The starting design was a 93-residue minibinder against the SEC7 domain of rat IQ motif and SEC7 domain-containing protein 3. All structures and binding effects described here were computed, not measured.

Target sequence: TLSTDTLRKRLYRIGLNLFNINPDKGIQFLISRGFIPDTPIGVAHFLLQRKGLSRQMIGEFLGNSKKQFNRDVLDCVVDEMDFSNMELDEALRKFQAHIRVQGEAQKVERLIEAFSQRYCMCNPEVVQQFHNPDTIFILAFAIILLNTDMYSPNIKPDRKMMLEDFIRNLRGVDDGADIPRELVVGIYERIQQK

Starting binder sequence: SNLTPEERRDRIKMRKLAANAYRWLAYFEKRYGAENFRGVAEDLARLMAEAKNEEDVRRAYIKLLAGLFQVAIRLDREDDERDALGLDPDDDN

Folding the sequences together gives this model.
């Protein structure tokens, strides 16, 4: 005969496994059984603190902008992250330590949008360098694409994006102006090292 | 054509951003094969044709980058039993 405590531990594990298969159902199961609060902040803390959750499924849940609850949870998740005094590529790495940013294009857009907005809030001096706050959003995507190109098994080493190509691909994206060269070079070199 | 000075400046910015979008597309087409990006290219062309202002073009540009990423990751995963991933490959599961 199993104790009530043992049965609850088994139900919790079932909820975690369900989350890793279907995150919306996993969250609803865990809420309905009283394992996590039915609030965006409570779910955000769960996603950030609980080990064993698929970062891909965290990304799928948080990238679902069709549900207001999921949008609110993403806002809470990024609010818990402090990107102050980080380079953009370093901040992206910190963000992705909890959340796998890949999948359906619309979900990736939402994840990067939330990240970029939080980055700008943490680094207002960086935002002031640009003519358009969306330039950070664009640059974050460019970093993701550079990393994809540089580490793709499908692209031969002599076909990888060179620094000069990366600079050229970012020409004029800041309301017609260029992103400062040293900023772009720094990003490229740090990504190349990893 | 009697565009205001502001509208003319916006048109120039729109053209620059559009040219930049097609440059990104061409780079990925050369690396992964143009046939893989036909849908992305058609969406970009449609959105650029429908664009009425700089914000519309910027939206189309961002959607292009997201589309490129989605296709590239899918192709990298299909070439390998294990997923090809973004910035940190040591967390594959």
């Amino acid at each position: 005969t199993l104790s009530t405590d043992t049965l609850r531990k088994r139900l919790y594990r079932i909820g975690l496994n369900l989350f890793n298969i279907n995150p919306d159902k996993g969250i609803q199961f865990l809420i309905s059984r009283g394992f996590i609060p039915d609030t965006p902040i409570g779910v955000a803390h769960f996603l950030l603190q609980r080990k064993g959750l698929s970062r891909q499924m965290i990304g799928e849940f948080l990238g679902n902008s069709k549900k207001q609850f999921n949008r609110d949870v993403l806002d809470c998740v990024v609010d818990e992250m402090d990107f102050s005094n980080m380079e953009l590529d370093e901040a992206l790495r910190k963000f992705q330590a909890h959340i796998r940013v890949q999948g359906e294009a619309q979900k990736v857009e939402r994840l990067i949008e939330a990240f970029s907005q939080r980055y700008c809030m943490c680094n207002p001096e960086v935002v002031q360098q640009f003519h358009n706050p969306d330039t950070i959003f664009i640059l974050a995507f460019a970093i993701i694409l550079l990393n994809t190109d540089m580490y793709s098994p499908n692209i031969k080493p002599d076909r990888k994006m060179m620094l000069e190509d990366f600079i050229r691909n970012l020409r004029g994206v800041d309301d017609g102006a260029d992103i400062p060269r040293e900023l772009v070079v720094g990003i490229y070199e740090r990504i190349q090292q990893k | 054509s009697n565009l205001t000075p502001e509208e003319r400046r916006d048109r120039i910015k729109m053209r620059k951003l559009a040219a930049n979008a097609y440059r990104w597309l061409a780079y990925f087409e050369k690396r992964y094969g143009a046939e893989n990006f036909r849908g992305v290219a058609e969406d970009l062309a449609r959105l650029m044709a429908e664009a009425k202002n700089e914000e519309d073009v910027r939206r189309a540009y961002i959607k292009l980058l997201a589309g490129l990423f989605q296709v590239a990751i899918r192709l990298d995963r299909e070439d390998d039993e294990r997923d090809a991933l973004g910035l940190d490959p040591d967390d594959d599961n």

The binder rested on the target through its first and third helices. From helix 1, Trp24 lay among target Ala142, Leu145, Met161, Phe166 and Asn169. From helix 3, Ile62, Leu65 and Ala66 gathered around target Phe141, while Phe69 reached target Val101, Val108 and Ile144. Polar contacts with target loops bordered this largely hydrophobic center.

## Design 1

The replacements were p.Lys30Gln in helix 1 and p.Ile62Tyr in helix 3. The backbone of Lys30 had hydrogen-bonded to target Arg159, and Ile62 had touched target Glu109, Phe137, Ile138 and Phe141. Against the start, the prediction was far worse, and the pair was dropped.

Gln30 held no lasting contact. Tyr62 hydrogen-bonded to target Asp134 but lost Glu109 and Phe141. The larger ring may have fitted poorly among these neighbors, though neither replacement was tested alone.

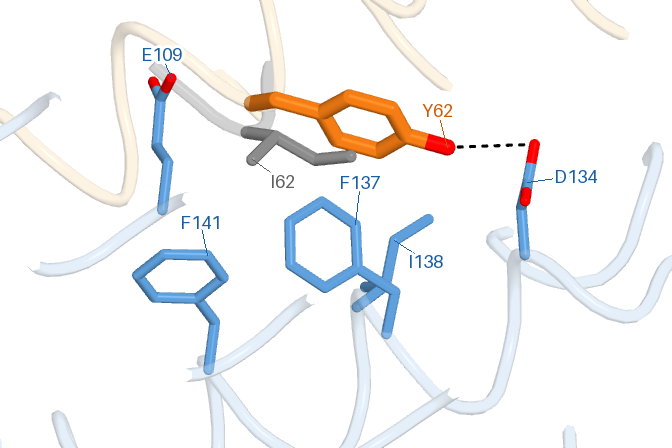
Binder p.Ile62Tyr (old side chain gray, new orange) beside target Glu109, Asp134, Phe137, Ile138 and Phe141 (blue). Throughout, dashed lines are the polar contacts of just the one model drawn; the text counts only contacts that most of the models share.

## Design 2

This design combined p.Ala66Tyr in helix 3 with p.Asp88Glu in the binder's tail. Ala66 had sat against target Ala105, Glu109 and Phe141, while Asp88 had grazed target Arg100. The changes sharply decreased predicted affinity and were discarded.

Tyr66 hydrogen-bonded to the target backbone at Gly103 and Ala105, and Glu88 had no stable partner. Binder Phe28 and Tyr32 both lost contacts, suggesting that a bulky ring in an alanine-sized space disturbed the wider fit.

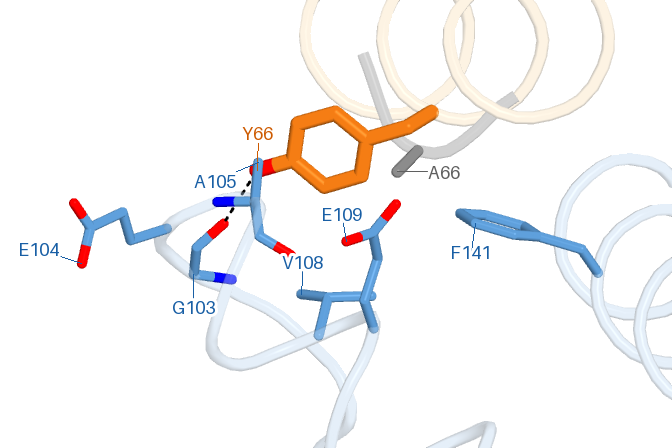
Binder p.Ala66Tyr with target Gly103, Ala105, Glu109 and Phe141.

## Design 3

Helix 3 received p.Glu54Leu and p.Leu65Met. Glu54 had lain near the similarly charged target Asp175, and Leu65 against target Phe141 and Leu145. Adding the pair was expected to make binding slightly tighter, and this became the best design so far.

Leu54 only brushed target Asp175, while Met65 kept both contacts and added target Ala142. Reduced repulsion or fuller packing could have helped, although binder Arg58 lost its salt bridge to target Asp134.

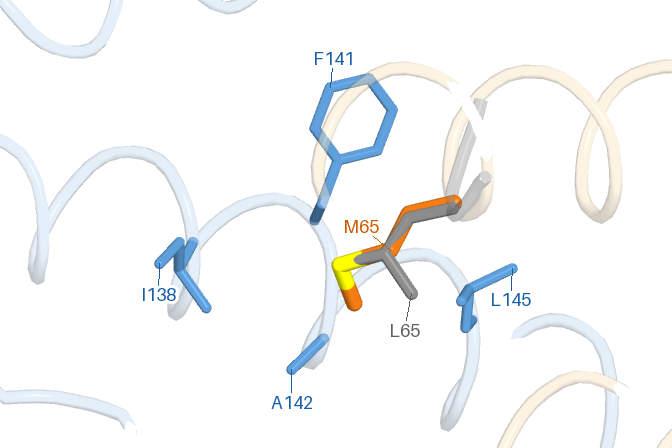
Binder p.Leu65Met with target Ile138, Phe141, Ala142 and Leu145.

## Design 4

Helix 1 received p.Trp24Ser and p.Phe28Leu. Trp24 had filled its hydrophobic site and hydrogen-bonded to the backbone of target Asn169; Phe28 had touched target Leu145. The computed effect on binding was strongly negative, and neither was kept.

Leu28 still met target Leu145, but Ser24 scarcely reached target Asn169, and the binder shifted position. Losing the large indole ring was the likelier cause.

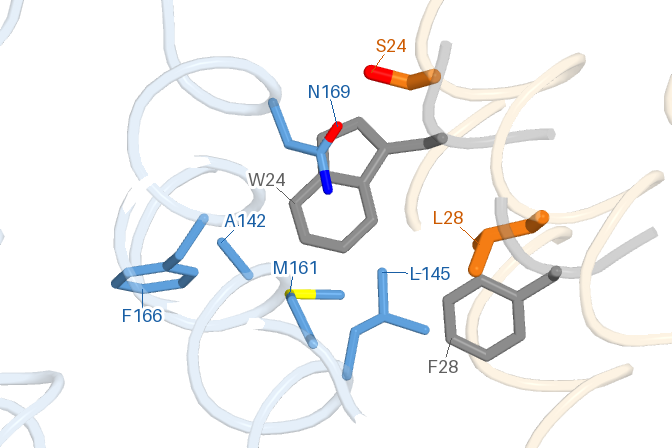
Binder p.Trp24Ser and p.Phe28Leu with target Ala142, Leu145, Met161, Phe166 and Asn169.

## Design 5

In the tail, p.Asp90Trp replaced a residue salt-bridged to target Arg100. Against the best design so far, the prediction was equivalent, so Asp90 stayed.

Trp90 contacted a patch including target Leu92, Ile143, Ile144 and Ile191, and hydrogen-bonded to target Gln96. Losing the salt bridge and ordering a flexible tail may have offset that packing.

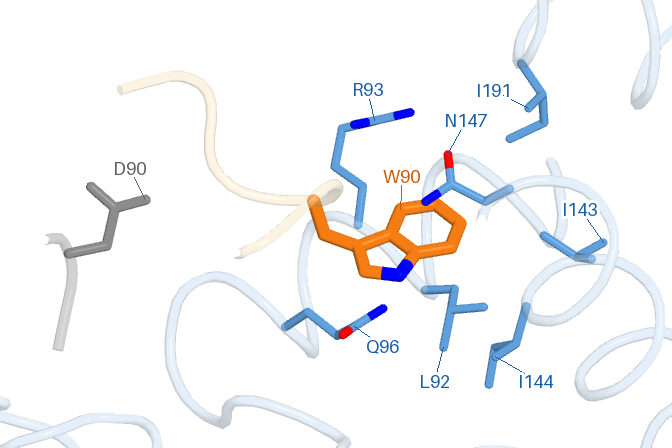
Binder p.Asp90Trp near target Leu92, Gln96, Ile143 and Ile191, with the old binder laid onto the new pose.

## Design 6

Late in helix 3, p.Asp79Lys reversed the charge of a residue with no persistent contact in the best design so far. The change increased predicted affinity and was carried forward.

Lys79 lay against target Pro153 and Asn154, and binder Tyr27 gained a hydrogen bond to target Asp149. Lysine's longer chain probably reached this target loop more readily.

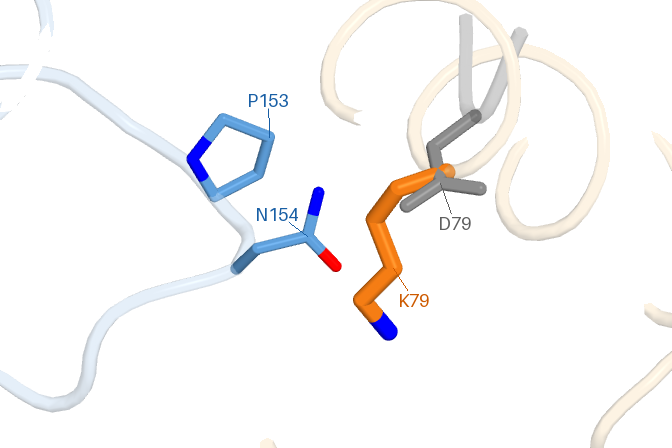
Binder p.Asp79Lys with target Pro153 and Asn154.

## Design 7

Here p.Arg58Asn in helix 3 accompanied p.Asp92Trp in the tail. Arg58 had touched target Asp134 and Ile138 and paired with Asp175; Asp92 had skimmed target Lys156. Binding was expected to be no different, and both were set aside.

Asn58 made only glancing contacts with target Asn132, Ile138 and Asp175, as did Trp92 with target Asn17. The salt bridge therefore seemed dispensable.

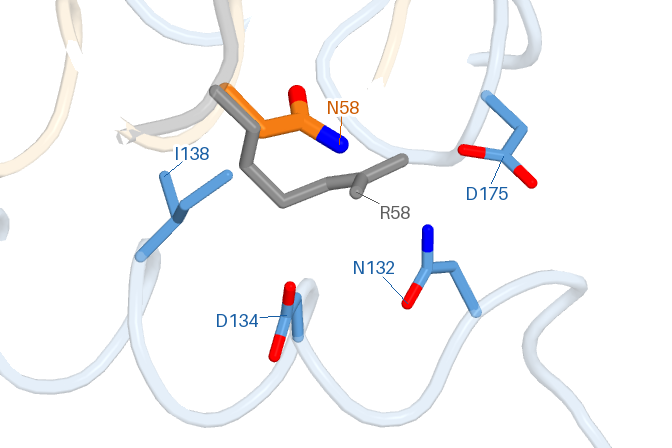
Binder p.Arg58Asn with target Asn132, Asp134, Ile138 and Asp175.

## Design 8

The replacement p.Arg77Thr shortened a helix 3 residue that had just reached target Gln102. Its modelled effect on binding was neutral, and it was not retained.

Thr77 made no regular contact, so there was probably little to lose here.

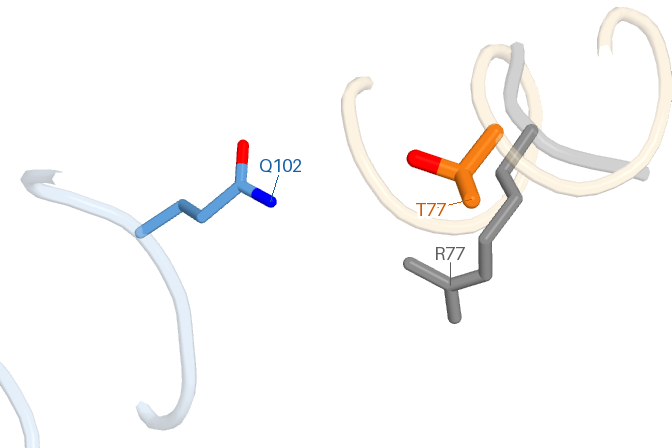
Binder p.Arg77Thr with target Gln102.

## Design 9

Helix 3 took p.Glu55Arg and p.Asp80Val. Glu55 had sat near the acidic target Asp134, and Asp80 had grazed target Pro153. The prediction was level with the best design so far, which stood.

Arg55 found no lasting partner and Val80 stayed marginal, while binder Arg58 regained its salt bridge to target Asp134. Charge at this edge apparently mattered little.

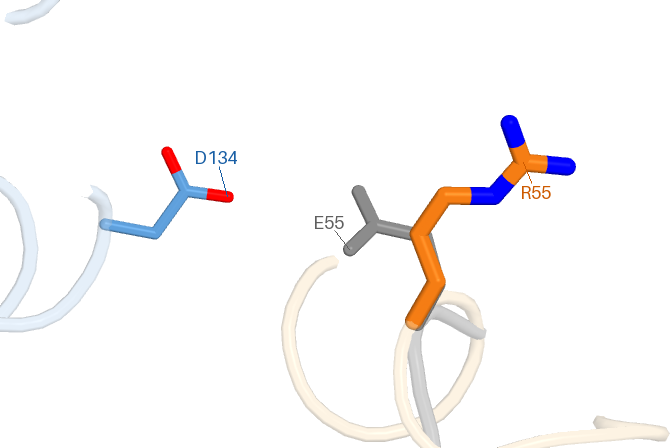
Binder p.Glu55Arg with target Asp134.

## Design 10

This design paired p.Asn20Ser in helix 1 with p.Ile73Gln in helix 3. Asn20 had hydrogen-bonded to the backbone of target Arg171, and Ile73 had leaned on target Gln102. Together the changes increased predicted affinity, and both were carried forward.

Ser20 bonded instead to the backbone of target Asn169. Gln73 stayed against target Gln102 and added a hydrogen bond to the Gly103 backbone. Either polar side chain may have better suited the exposed target backbone; their contributions were not separated.

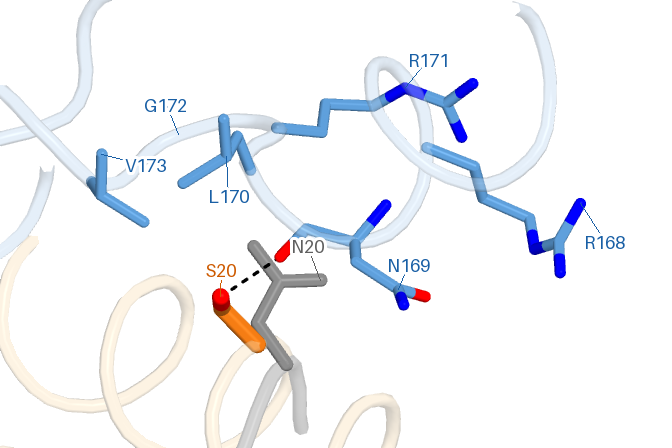
Binder p.Asn20Ser with target Arg168 through Val173.

## Design 11

The replacements were p.Gln70His in helix 3 and p.Asn93Leu at the C-terminus. Gln70 had touched target Glu104 and hydrogen-bonded to the Ala105 backbone; Asn93 had no fixed partner. Adding them was expected to leave binding about the same, and neither was adopted.

His70 bonded to the backbone of target Gly103, perhaps trading one hydrogen bond for a comparable one. Leu93 remained unengaged.

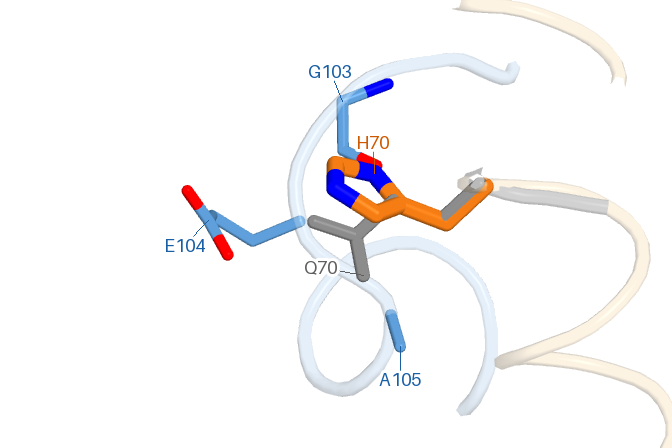
Binder p.Gln70His with target Gly103, Glu104 and Ala105.

## Design 12

In helix 3, p.Tyr61Ala joined p.Gln70Val. Tyr61 had rested on target Ile138 and Val173, and Gln70 had engaged target Glu104 and Ala105. The computed effect on binding was neutral, and the pair was left out.

Ala61 no longer held the target, while Val70 touched target Ala105 without a hydrogen bond. New contacts from binder Leu54 and Arg58 to target Asp175 may have compensated.

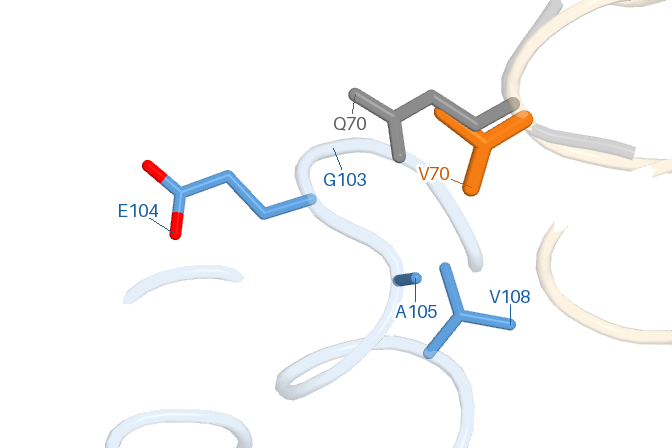
Binder p.Gln70Val with target Gly103, Glu104, Ala105 and Val108.

## Design 13

In helix 1, p.Arg31Asp replaced an arginine that had touched target Ile155 and Arg159, bonding to the latter's backbone despite their shared charge. The prediction matched the best design so far, so Arg31 stayed.

Asp31 kept target Ile155 and bonded through its own backbone to target Arg159, but lay near target Asp149. One repulsion had plausibly replaced another.

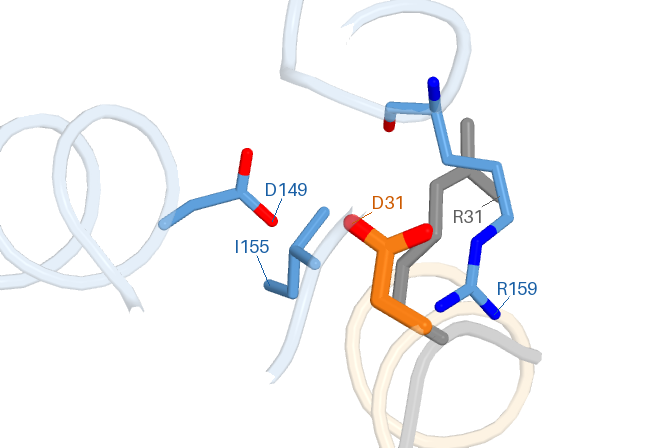
Binder p.Arg31Asp with target Asp149, Ile155 and Arg159.

## Design 14

Adjacent helix 3 positions received p.Tyr61Met and p.Ile62Tyr. Tyr61 had contacted target Ile138 and Val173, and Ile62 target Glu109, Phe137, Ile138 and Phe141. The changes did not appreciably alter predicted affinity and were not kept.

Met61 retained target Ile138, and Tyr62 target Phe137 and Ile138. Unlike design 1, this background tolerated Tyr62. Flexible Met61 may have made room, but Lys30 and other positions also differed.

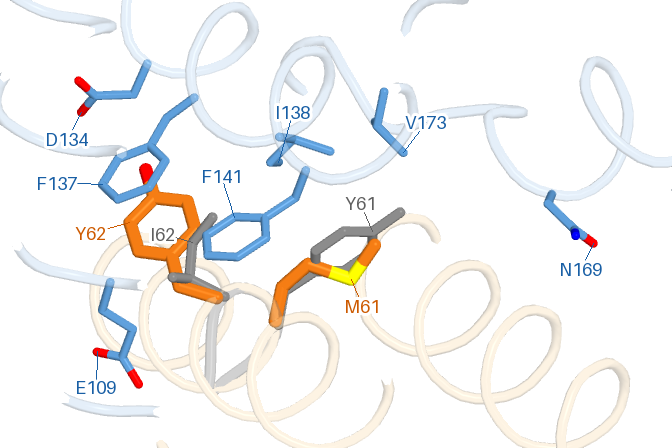
Binder p.Tyr61Met and p.Ile62Tyr with target Phe137, Ile138, Phe141 and Val173.

## Design 15

This design combined p.Arg23Thr in helix 1 with terminal p.Asn93Gln. Arg23 had touched target Arg168 and Asn169 and hydrogen-bonded to the target backbone at Arg168 and Arg171; Asn93 had been unengaged. Binding was expected to be no different, and neither was retained.

Thr23 kept only target Asn169, and Gln93 stayed free. A new salt bridge from binder Arg59 to target Glu109 may have balanced the lost bonds.

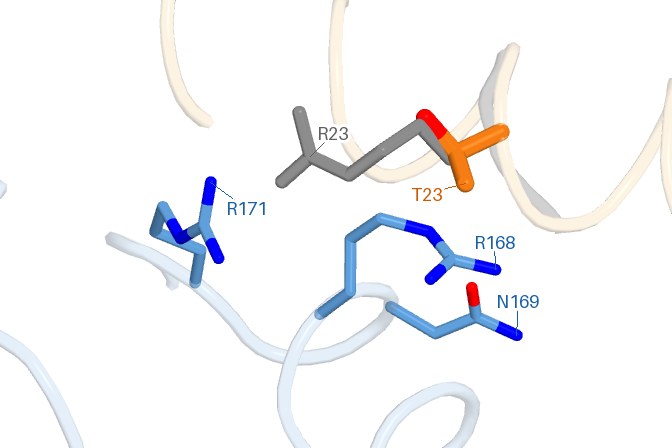
Binder p.Arg23Thr with target Arg168, Asn169 and Arg171.

## Design 16

Helix 3 took p.Met65Leu and p.Gln70Val. Met65 had touched target Phe141, Ala142 and Leu145, and Gln70 target Glu104 and Ala105. The modelled effect on binding was neutral, so the best design so far stood.

Leu65 gave up target Ala142, and Val70 again met target Ala105. This suggested that methionine offered little over leucine, although position 65 never changed alone.

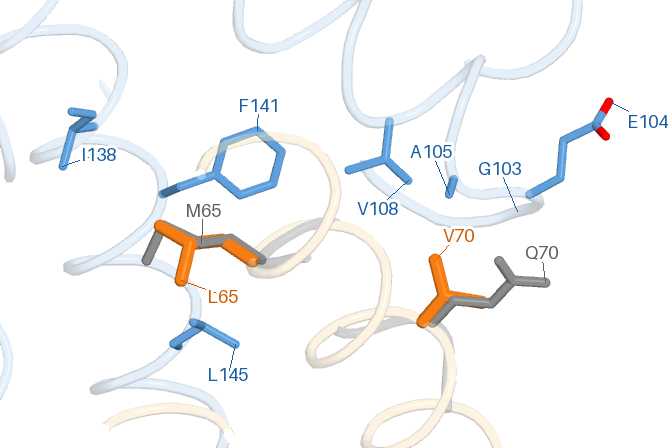
Binder p.Met65Leu and p.Gln70Val with target Glu104, Ala105, Phe141 and Leu145.

## Design 17

In helix 3, p.Asp76Ser replaced a residue that had hydrogen-bonded to target Ser152 and Asn154 and touched Pro153. The change left predicted affinity about the same and was not adopted.

Ser76 kept the bond to target Ser152, suggesting that a small polar group sufficed.

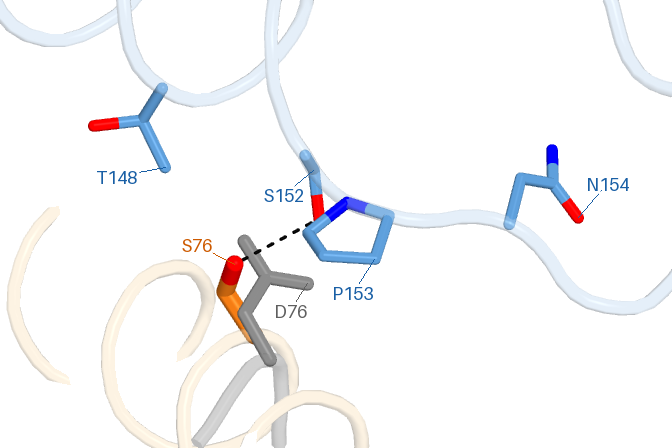
Binder p.Asp76Ser with target Thr148, Ser152, Pro153 and Asn154.

## The resulting binder

Design 10 was the best overall, with predicted binding far better than the start. It carried p.Asn20Ser, p.Glu54Leu, p.Leu65Met, p.Ile73Gln and p.Asp79Lys.

Final binder sequence: SNLTPEERRDRIKMRKLAASAYRWLAYFEKRYGAENFRGVAEDLARLMAEAKNLEDVRRAYIKLMAGLFQVAQRLDREKDERDALGLDPDDDN

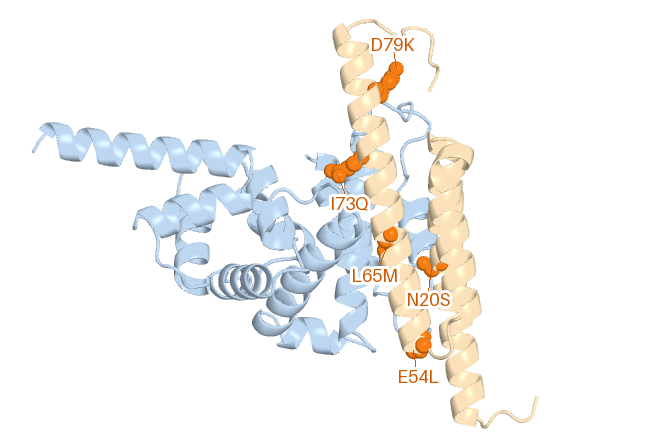
The whole final complex, with the target pale blue, the binder pale orange and side chains differing from the start as orange spheres.

The predictions favored a hydrophobic binder center over target Phe141 and Leu145: tryptophan at 24, isoleucine at 62, methionine or leucine at 65, and a small residue at 66. Around it, they favored binder Lys79 against target Pro153 and Asn154, and the Ser20 and Gln73 pair bonding to target backbone. Binder Leu54, in place of an acid near target Asp175, was slightly favored together with Met65.

Binder positions 23, 31, 55, 58, 61, 70, 76, 77 and 80 tolerated the replacements tried, and extra tail packing brought no predicted gain. The large losses all came from paired replacements, but they argued against shrinking Trp24, enlarging Ala66, or combining Tyr62 with Gln30.